Student: The target is a response regulator transcription factor from Actinomycetes: MYGDQGDRNQAIHRLKEALAGYRQAGADRDQARVRRRLRRLGIRDRHWTAVPGKPVSGWNSLTHTEQAIAELVAQGLNNKQVAGRMYLSPHTVAHHLRQAFRKLSIASRVELTRIVIERT

The starting nanobody, numbered sequentially along its chain, is: QVQLQESGGGSVQAGGSLTLSCAASGYTIENANNGWFRQAPGKENEGVAAIYVGDGTTTYADSVKGRFTISRDNAKDTVYLRMNSLKPEDTAIYYCASWYYVPGRGRLIYYWGQGTQVTVSS

Tutor: All structures and outcomes here are computed rather than measured, with effects on binding judged from predicted complexes.

Student: What happens with the binder mutations Y52→D and Y101→D?

Tutor: Y52 in CDR2 rests on target G76 and hydrogen-bonds to target T113, while Y101 in CDR3 lies against target Q75. The modelled interface deteriorates, and no reliable pose emerges. Short, charged side chains probably cannot cover what the rings did, though the two effects are inseparable.

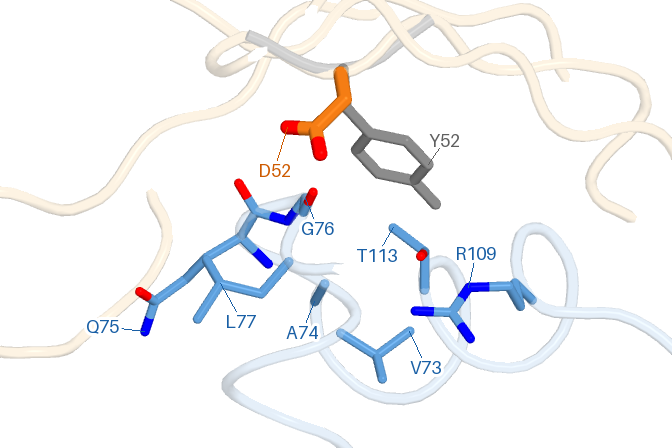
Y52→D is laid onto the starting pose near target G76 and T113, with the old side chain gray, the new one orange and target residues blue. Each close-up shows one of several predicted models, with close polar atoms joined by dashes; only those that persist from model to model count as bonds in the text.

Student: What about T57→S with Y110→V?

Tutor: T57 in CDR2 has no stable contact, and Y110 in CDR3 leans on target I117 and T120. The modelled interface improves greatly, making this variant the current lead. The pose shifts, and binder V110 still meets I117 while its backbone hydrogen-bonds to target K16. Framework Q39 gains target W48 and T49, and framework E44 reaches target V51. The smaller valine may let the framework settle closer, but S57, though off the target, could contribute.

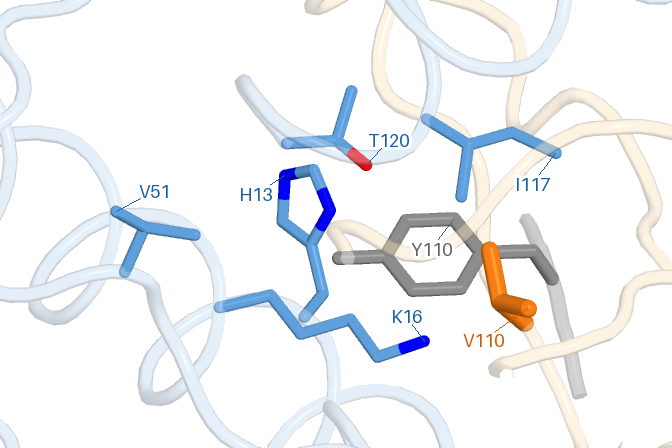
Y110→V is shown with target K16, I117 and T120.

Student: Suppose that lead takes Y52→R, W99→F and Y111→A?

Tutor: Y52 contacts target G76 and T113. In CDR3, W99 covers target T113 and I117 and hydrogen-bonds to the backbone of target A74, while Y111 has no steady partner. The modelled interface deteriorates sharply, leaving no dependable pose. Phenylalanine cannot donate that hydrogen bond and arginine adds charge, but no single cause is established.

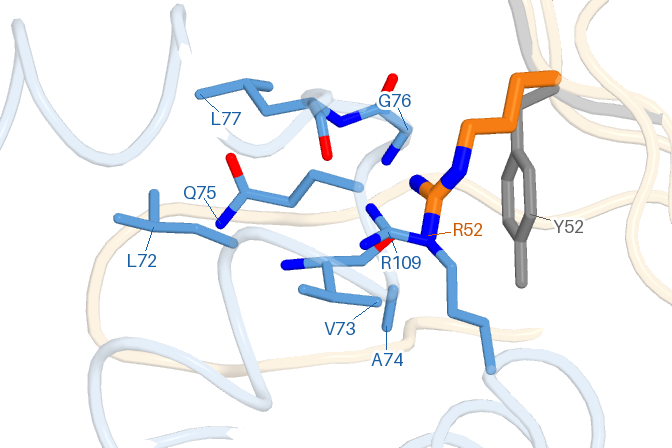
Y52→R is laid onto the lead's pose near target G76 and R109.

Student: And Y52→F alone, at the same contacts with target G76 and T113?

Tutor: The modelled interface is about the same, so the lead keeps tyrosine. F52 sits against target Q75 and G76 without the T113 hydrogen bond, and binder A50 and T59 lose contacts around target R109 and V110. This suggests that the ring matters more than its hydroxyl.

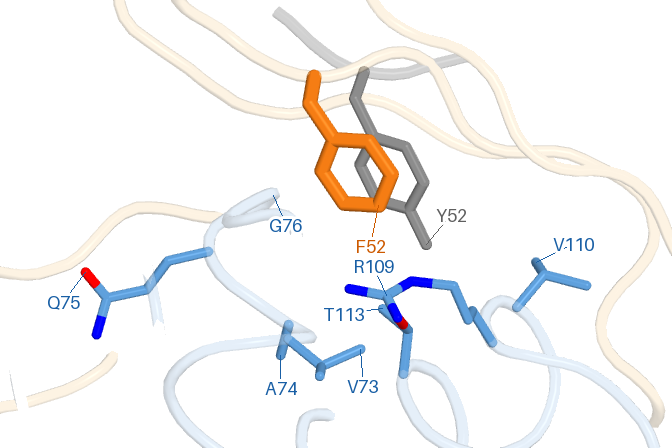
Y52→F is shown with target Q75, G76 and T113.

Student: What does Y27→N do in CDR1?

Tutor: Y27 makes no lasting contact with the target. The modelled interface improves, and N27 joins the current lead. It has no steady partner either, and a backbone hydrogen bond from binder G113 to target H47 disappears, so the contacts do not explain the gain.

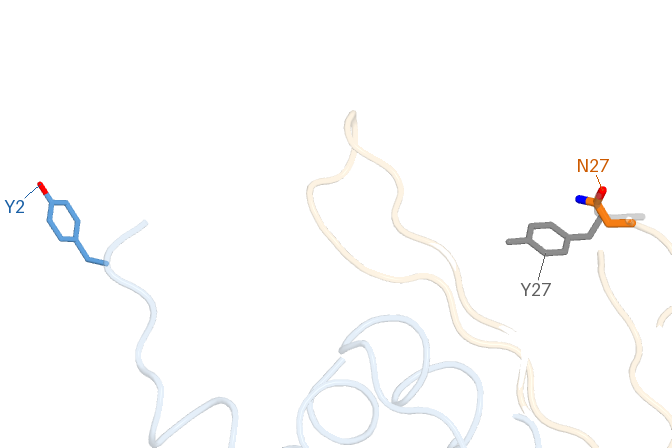
Y27→N is shown with target Y2.

Student: How about Y52→E with W99→G?

Tutor: Between them, these rings contact target A74, G76, T113 and I117. The modelled interface deteriorates severely, and the binder cannot be placed with confidence. Glycine removes the whole indole and glutamate replaces a ring with a charge, so lost packing is a plausible cause.

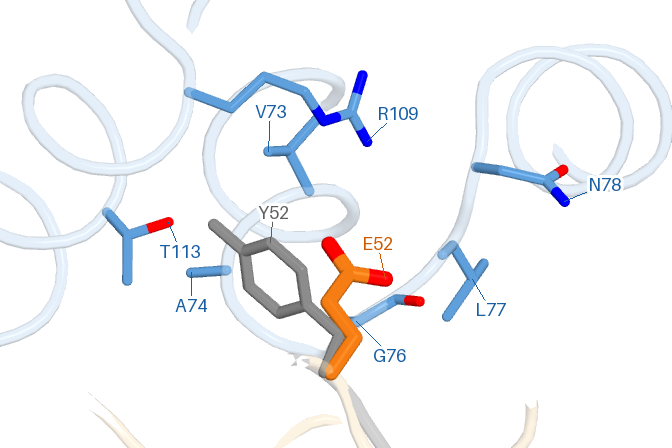
Y52→E is laid onto the lead's pose near target G76 and T113.

Student: What comes of N33→V?

Tutor: N33 in CDR1 hydrogen-bonds to the backbone of target Q75. This mutation alone makes the modelled interface deteriorate greatly. Valine only grazes target A74, Q75 and G76, and framework contacts with target W48, T49 and V51 vanish. This exposed backbone seems to suit a small polar partner better than a branched hydrocarbon.

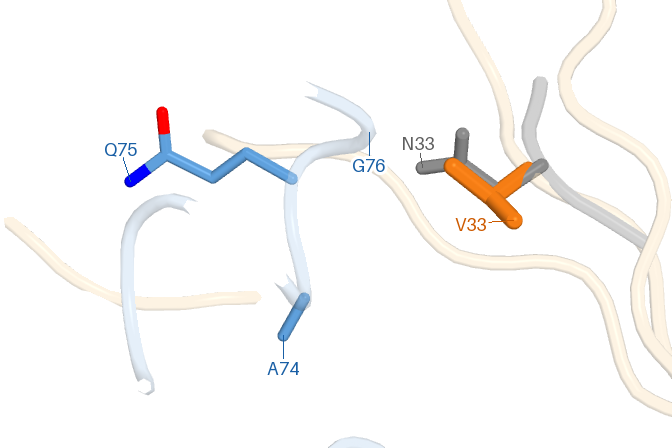
N33→V is shown with target A74, Q75 and G76.

Student: And L108→Q in CDR3?

Tutor: L108 rests against target Q75. With glutamine, the modelled interface deteriorates. Q108 merely brushes target E71, A74, Q75, I117 and T120. Binder F37 gains target I117, but links to target T49, V51 and N78 are lost. Leucine's nonpolar bulk probably fits this helical surface better than an amide.

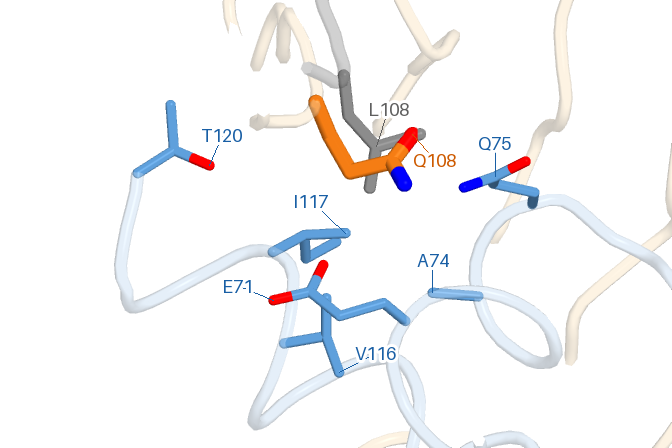
L108→Q is shown with target E71, Q75, I117 and T120.

Student: What if V53→A, W99→Y and L108→N come together?

Tutor: V53 in CDR2 skims target Q75 and G76, W99 engages target A74, T113 and I117, and L108 meets Q75. The modelled interface deteriorates. In a shifted pose, A53 has no stable contact, Y99 keeps tryptophan's partners, and N108 hydrogen-bonds to target E71 and Q75. Framework contacts with target T49 and V51 drop away. The new hydrogen bonds may not repay the cost of taking an amide out of water, though any of the three mutations could be responsible.

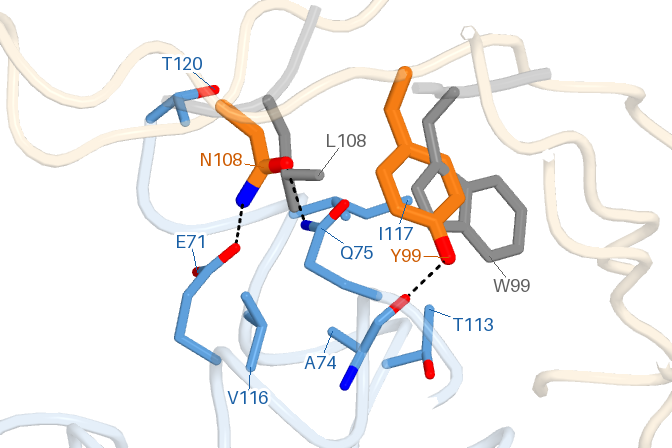
W99→Y and L108→N are shown with target E71, A74, Q75, T113 and I117.

Student: Does G54→I change anything?

Tutor: G54 in CDR2 has no regular partner on the target. The modelled interface stays roughly level, and glycine is kept. I54 reaches target G76 and L77, and binder F37 and Y52 gain contacts, but binder N33, N45 and A50 lose some. The gains and losses appear to cancel.

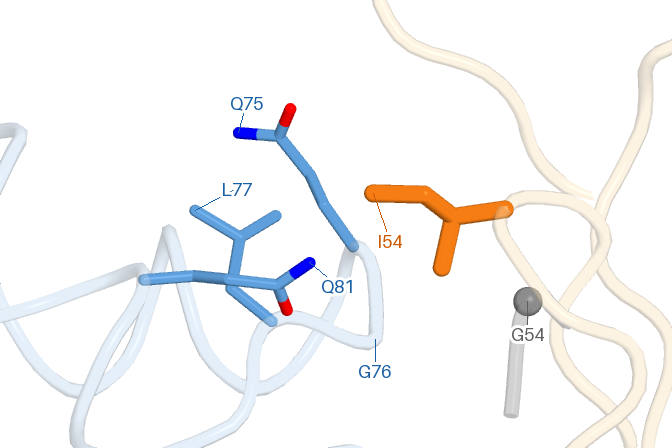
G54→I is shown with target G76 and L77.

Student: How does Y52→T fare with Y101→K?

Tutor: Y52 meets target G76 and T113, and Y101 meets target Q75. There is a large deterioration in the modelled interface. T52 still touches G76 and K101 still touches Q75, but the T113 hydrogen bond goes, as does binder E44's contact with target V51. Reaching the same residues is probably no substitute for covering them with broad rings.

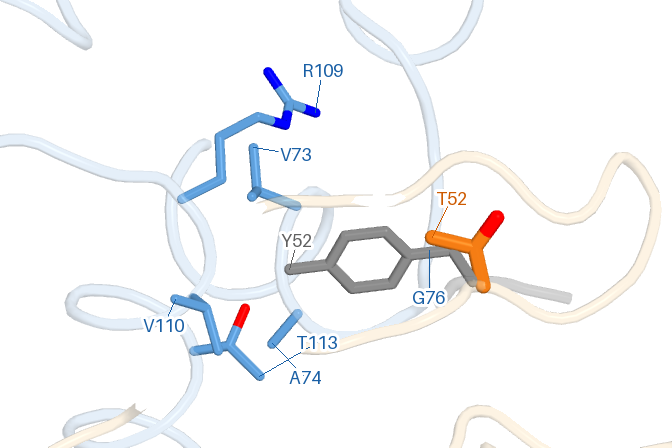
Y52→T is shown with target G76 and T113.

Student: And I29→V in CDR1?

Tutor: I29 has no consistent target contact. The modelled interface is essentially unchanged, so the lead stands. V29 also lacks a partner, while binder F37 gains target I117 and binder N45 loses its packing against target R114. A conservative trim away from the target seems to matter little.

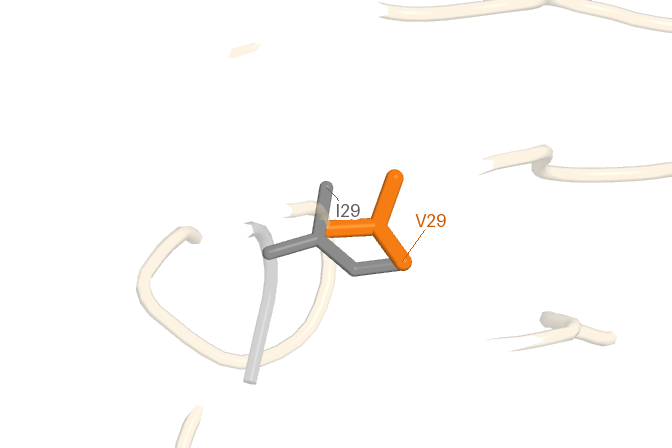
I29→V is shown with no target residue close enough to draw.

Student: What about V53→S, D55→N and Y101→W?

Tutor: V53 lightly touches target Q75 and G76, D55 in CDR2 hydrogen-bonds to target N78, and Y101 lies on Q75. The modelled interface improves, and all three mutations enter the current lead. The pose shifts, with W101 spanning target A74, Q75 and V116, while S53 and N55 make no steady contact. Binder Y52 adds A74 and Q75, and binder F37 adds target I117, although binder N33's hydrogen bond and contacts with target T49 and V51 are lost. The larger indole may help by bridging two helices, but this variant does not isolate it.

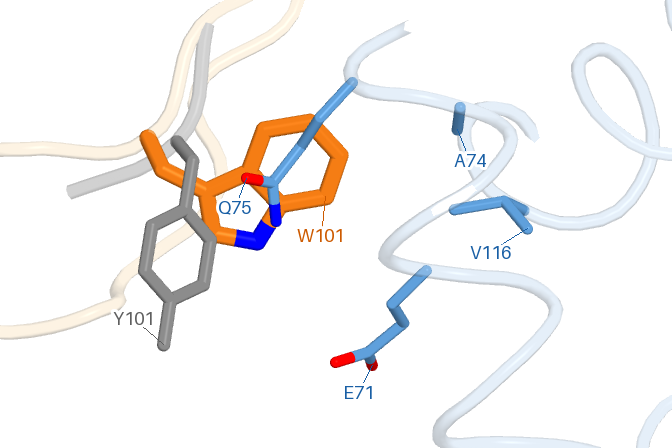
Y101→W is shown near target A74, Q75 and V116, with the old binder laid onto the new pose.

Student: From there, what do Y52→R and S57→P do?

Tutor: Y52 now covers target A74, Q75 and G76 and bonds to target T113, while S57 just grazes G76. The modelled interface deteriorates badly, with no trustworthy pose. Arginine may fit the ring's site poorly, and proline may distort CDR2.

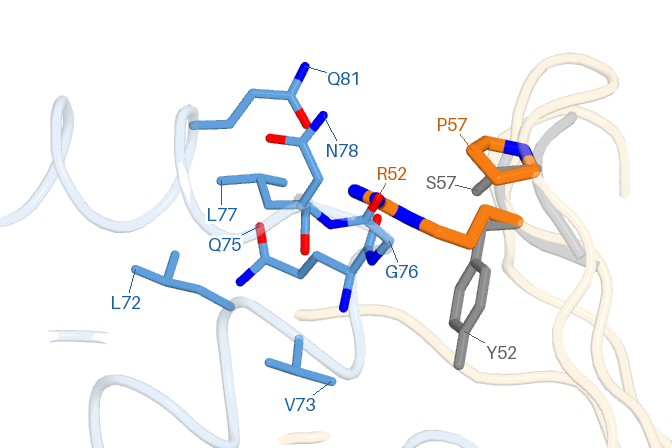
Y52→R and S57→P are laid onto the lead's pose near target Q75, G76 and N78.

Student: And W101→K alone, where the indole spans target A74, Q75 and V116?

Tutor: The modelled interface deteriorates. The pose moves and lysine retains only Q75, while binder Y52 loses Q75 and binder L108 loses V116. This single mutation supports a role for tryptophan itself, probably because a thin, flexible chain cannot fill the same space.

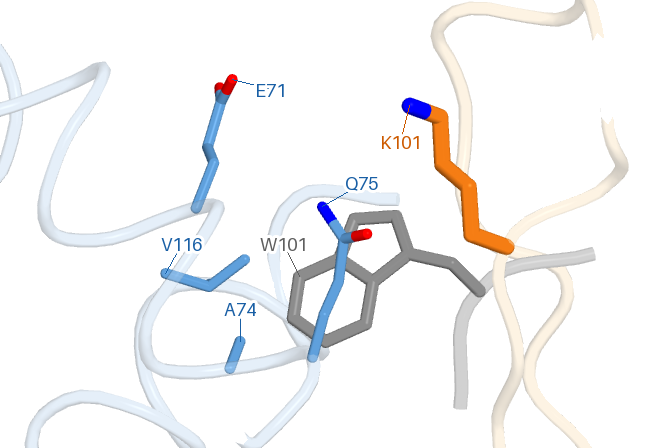
W101→K is shown with target E71, A74, Q75 and V116.

Student: What follows from N33→H with Y52→M?

Tutor: N33 now only brushes target A74 and Q75, while Y52 contacts both, plus target G76 and T113. The modelled interface deteriorates greatly. In an altered pose, H33 meets Q75, M52 keeps only G76, and binder T59 loses target R109. Methionine may lack the flat shape this site favors, and histidine may crowd its neighbors.

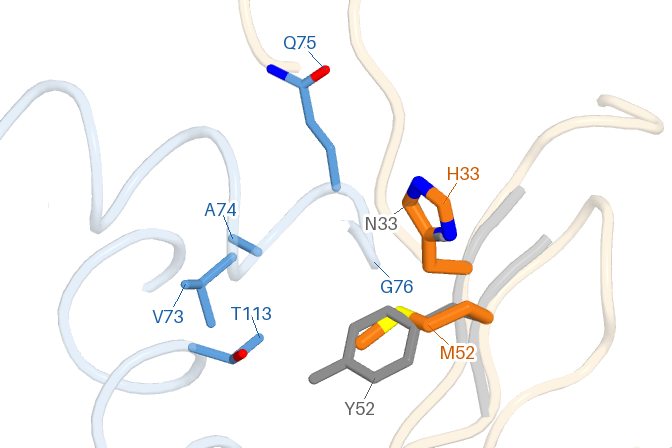
Y52→M and N33→H are shown near target Q75, G76 and T113, with the old binder laid onto the new pose.

Student: How about N55→D with Y100→P?

Tutor: Neither N55 nor CDR3's Y100 holds a steady contact. The modelled interface deteriorates. The pose changes, and D55 has no partner. The backbones of binder P100 and V102 hydrogen-bond to target Q75, and binder R105 reaches target A68. However, binder W101 loses target A74 and V116, and binder L108 also loses V116. Proline may reshape the loop at the expense of its nonpolar packing.

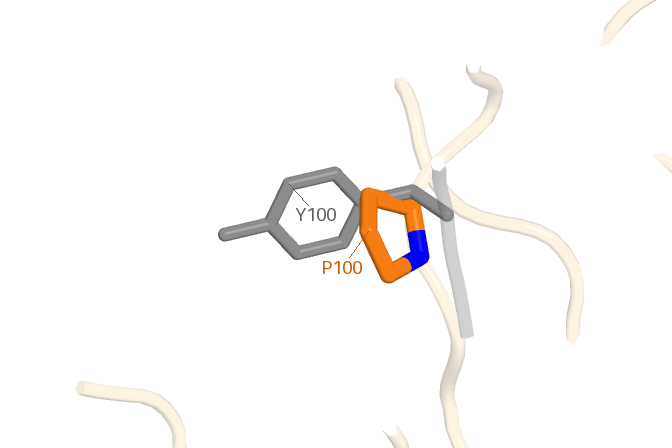
Y100→P is shown with the old binder laid onto the new pose and no target residue close enough to draw.

Student: And N33→F with W101→Y?

Tutor: N33 skims target A74 and Q75, and W101 covers both along with target V116. The modelled interface deteriorates steeply. Each new ring settles against Q75 alone. Losing the bridge to V116 probably hurts, and since earlier leads tolerate Y101, bulk at binder position 33 is also suspect.

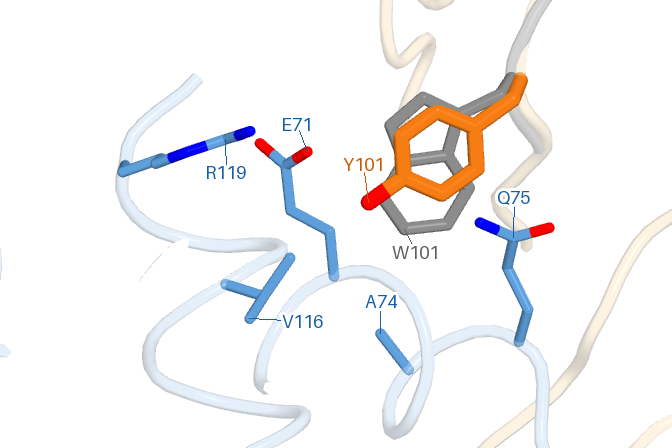
W101→Y is shown near target A74, Q75 and V116, with the old binder laid onto the new pose.

Student: Which design is best overall?

Tutor: The lead carrying Y27→N, V53→S, D55→N, T57→S, Y101→W and Y110→V. Its interface is confidently predicted and greatly improved over the start: QVQLQESGGGSVQAGGSLTLSCAASGNTIENANNGWFRQAPGKENEGVAAIYSGNGSTTYADSVKGRFTISRDNAKDTVYLRMNSLKPEDTAIYYCASWYWVPGRGRLIVYWGQGTQVTVSS

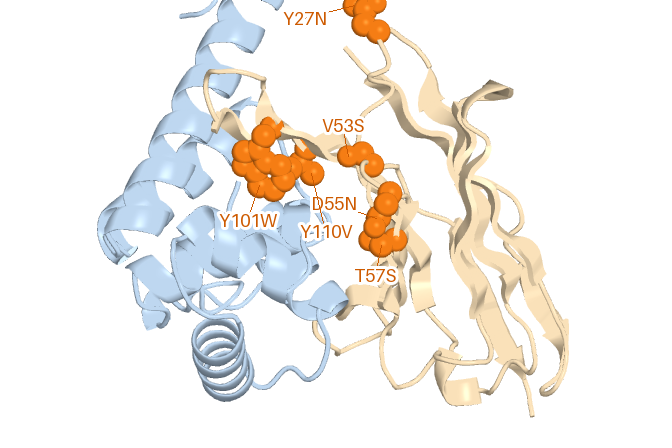
The final complex shows the target in pale blue and the binder in pale orange, with side chains that differ from the start as orange spheres.

Student: What does this target want from a binder?

Tutor: The predictions favor aromatic and nonpolar cover over target A74 to G76 and the helix bearing target T113, V116 and I117. On the binder, that means a ring at 52, either tyrosine or phenylalanine, tryptophan at 101 and leucine at 108. W99 supplies packing and a hydrogen bond to the target backbone, though it is never mutated alone. Position 33 does best with its small, polar asparagine, and the pairing of V110 with S57 is favored, as is N27 for unclear reasons.

The binder's F37 and W112 also cover target I117, its N45 bonds to target R114 and E118, and its T59 meets target R109 and V110, although no variant tests these positions.

The predictions argue against charged or non-aromatic residues at binder 52, lysine at 101, amides at 108, and valine or rings at 33, and more tentatively against proline at 57 or 100. Several of these warnings rest on combined mutations. They also favor keeping broad packing over trading it for extra hydrogen bonds.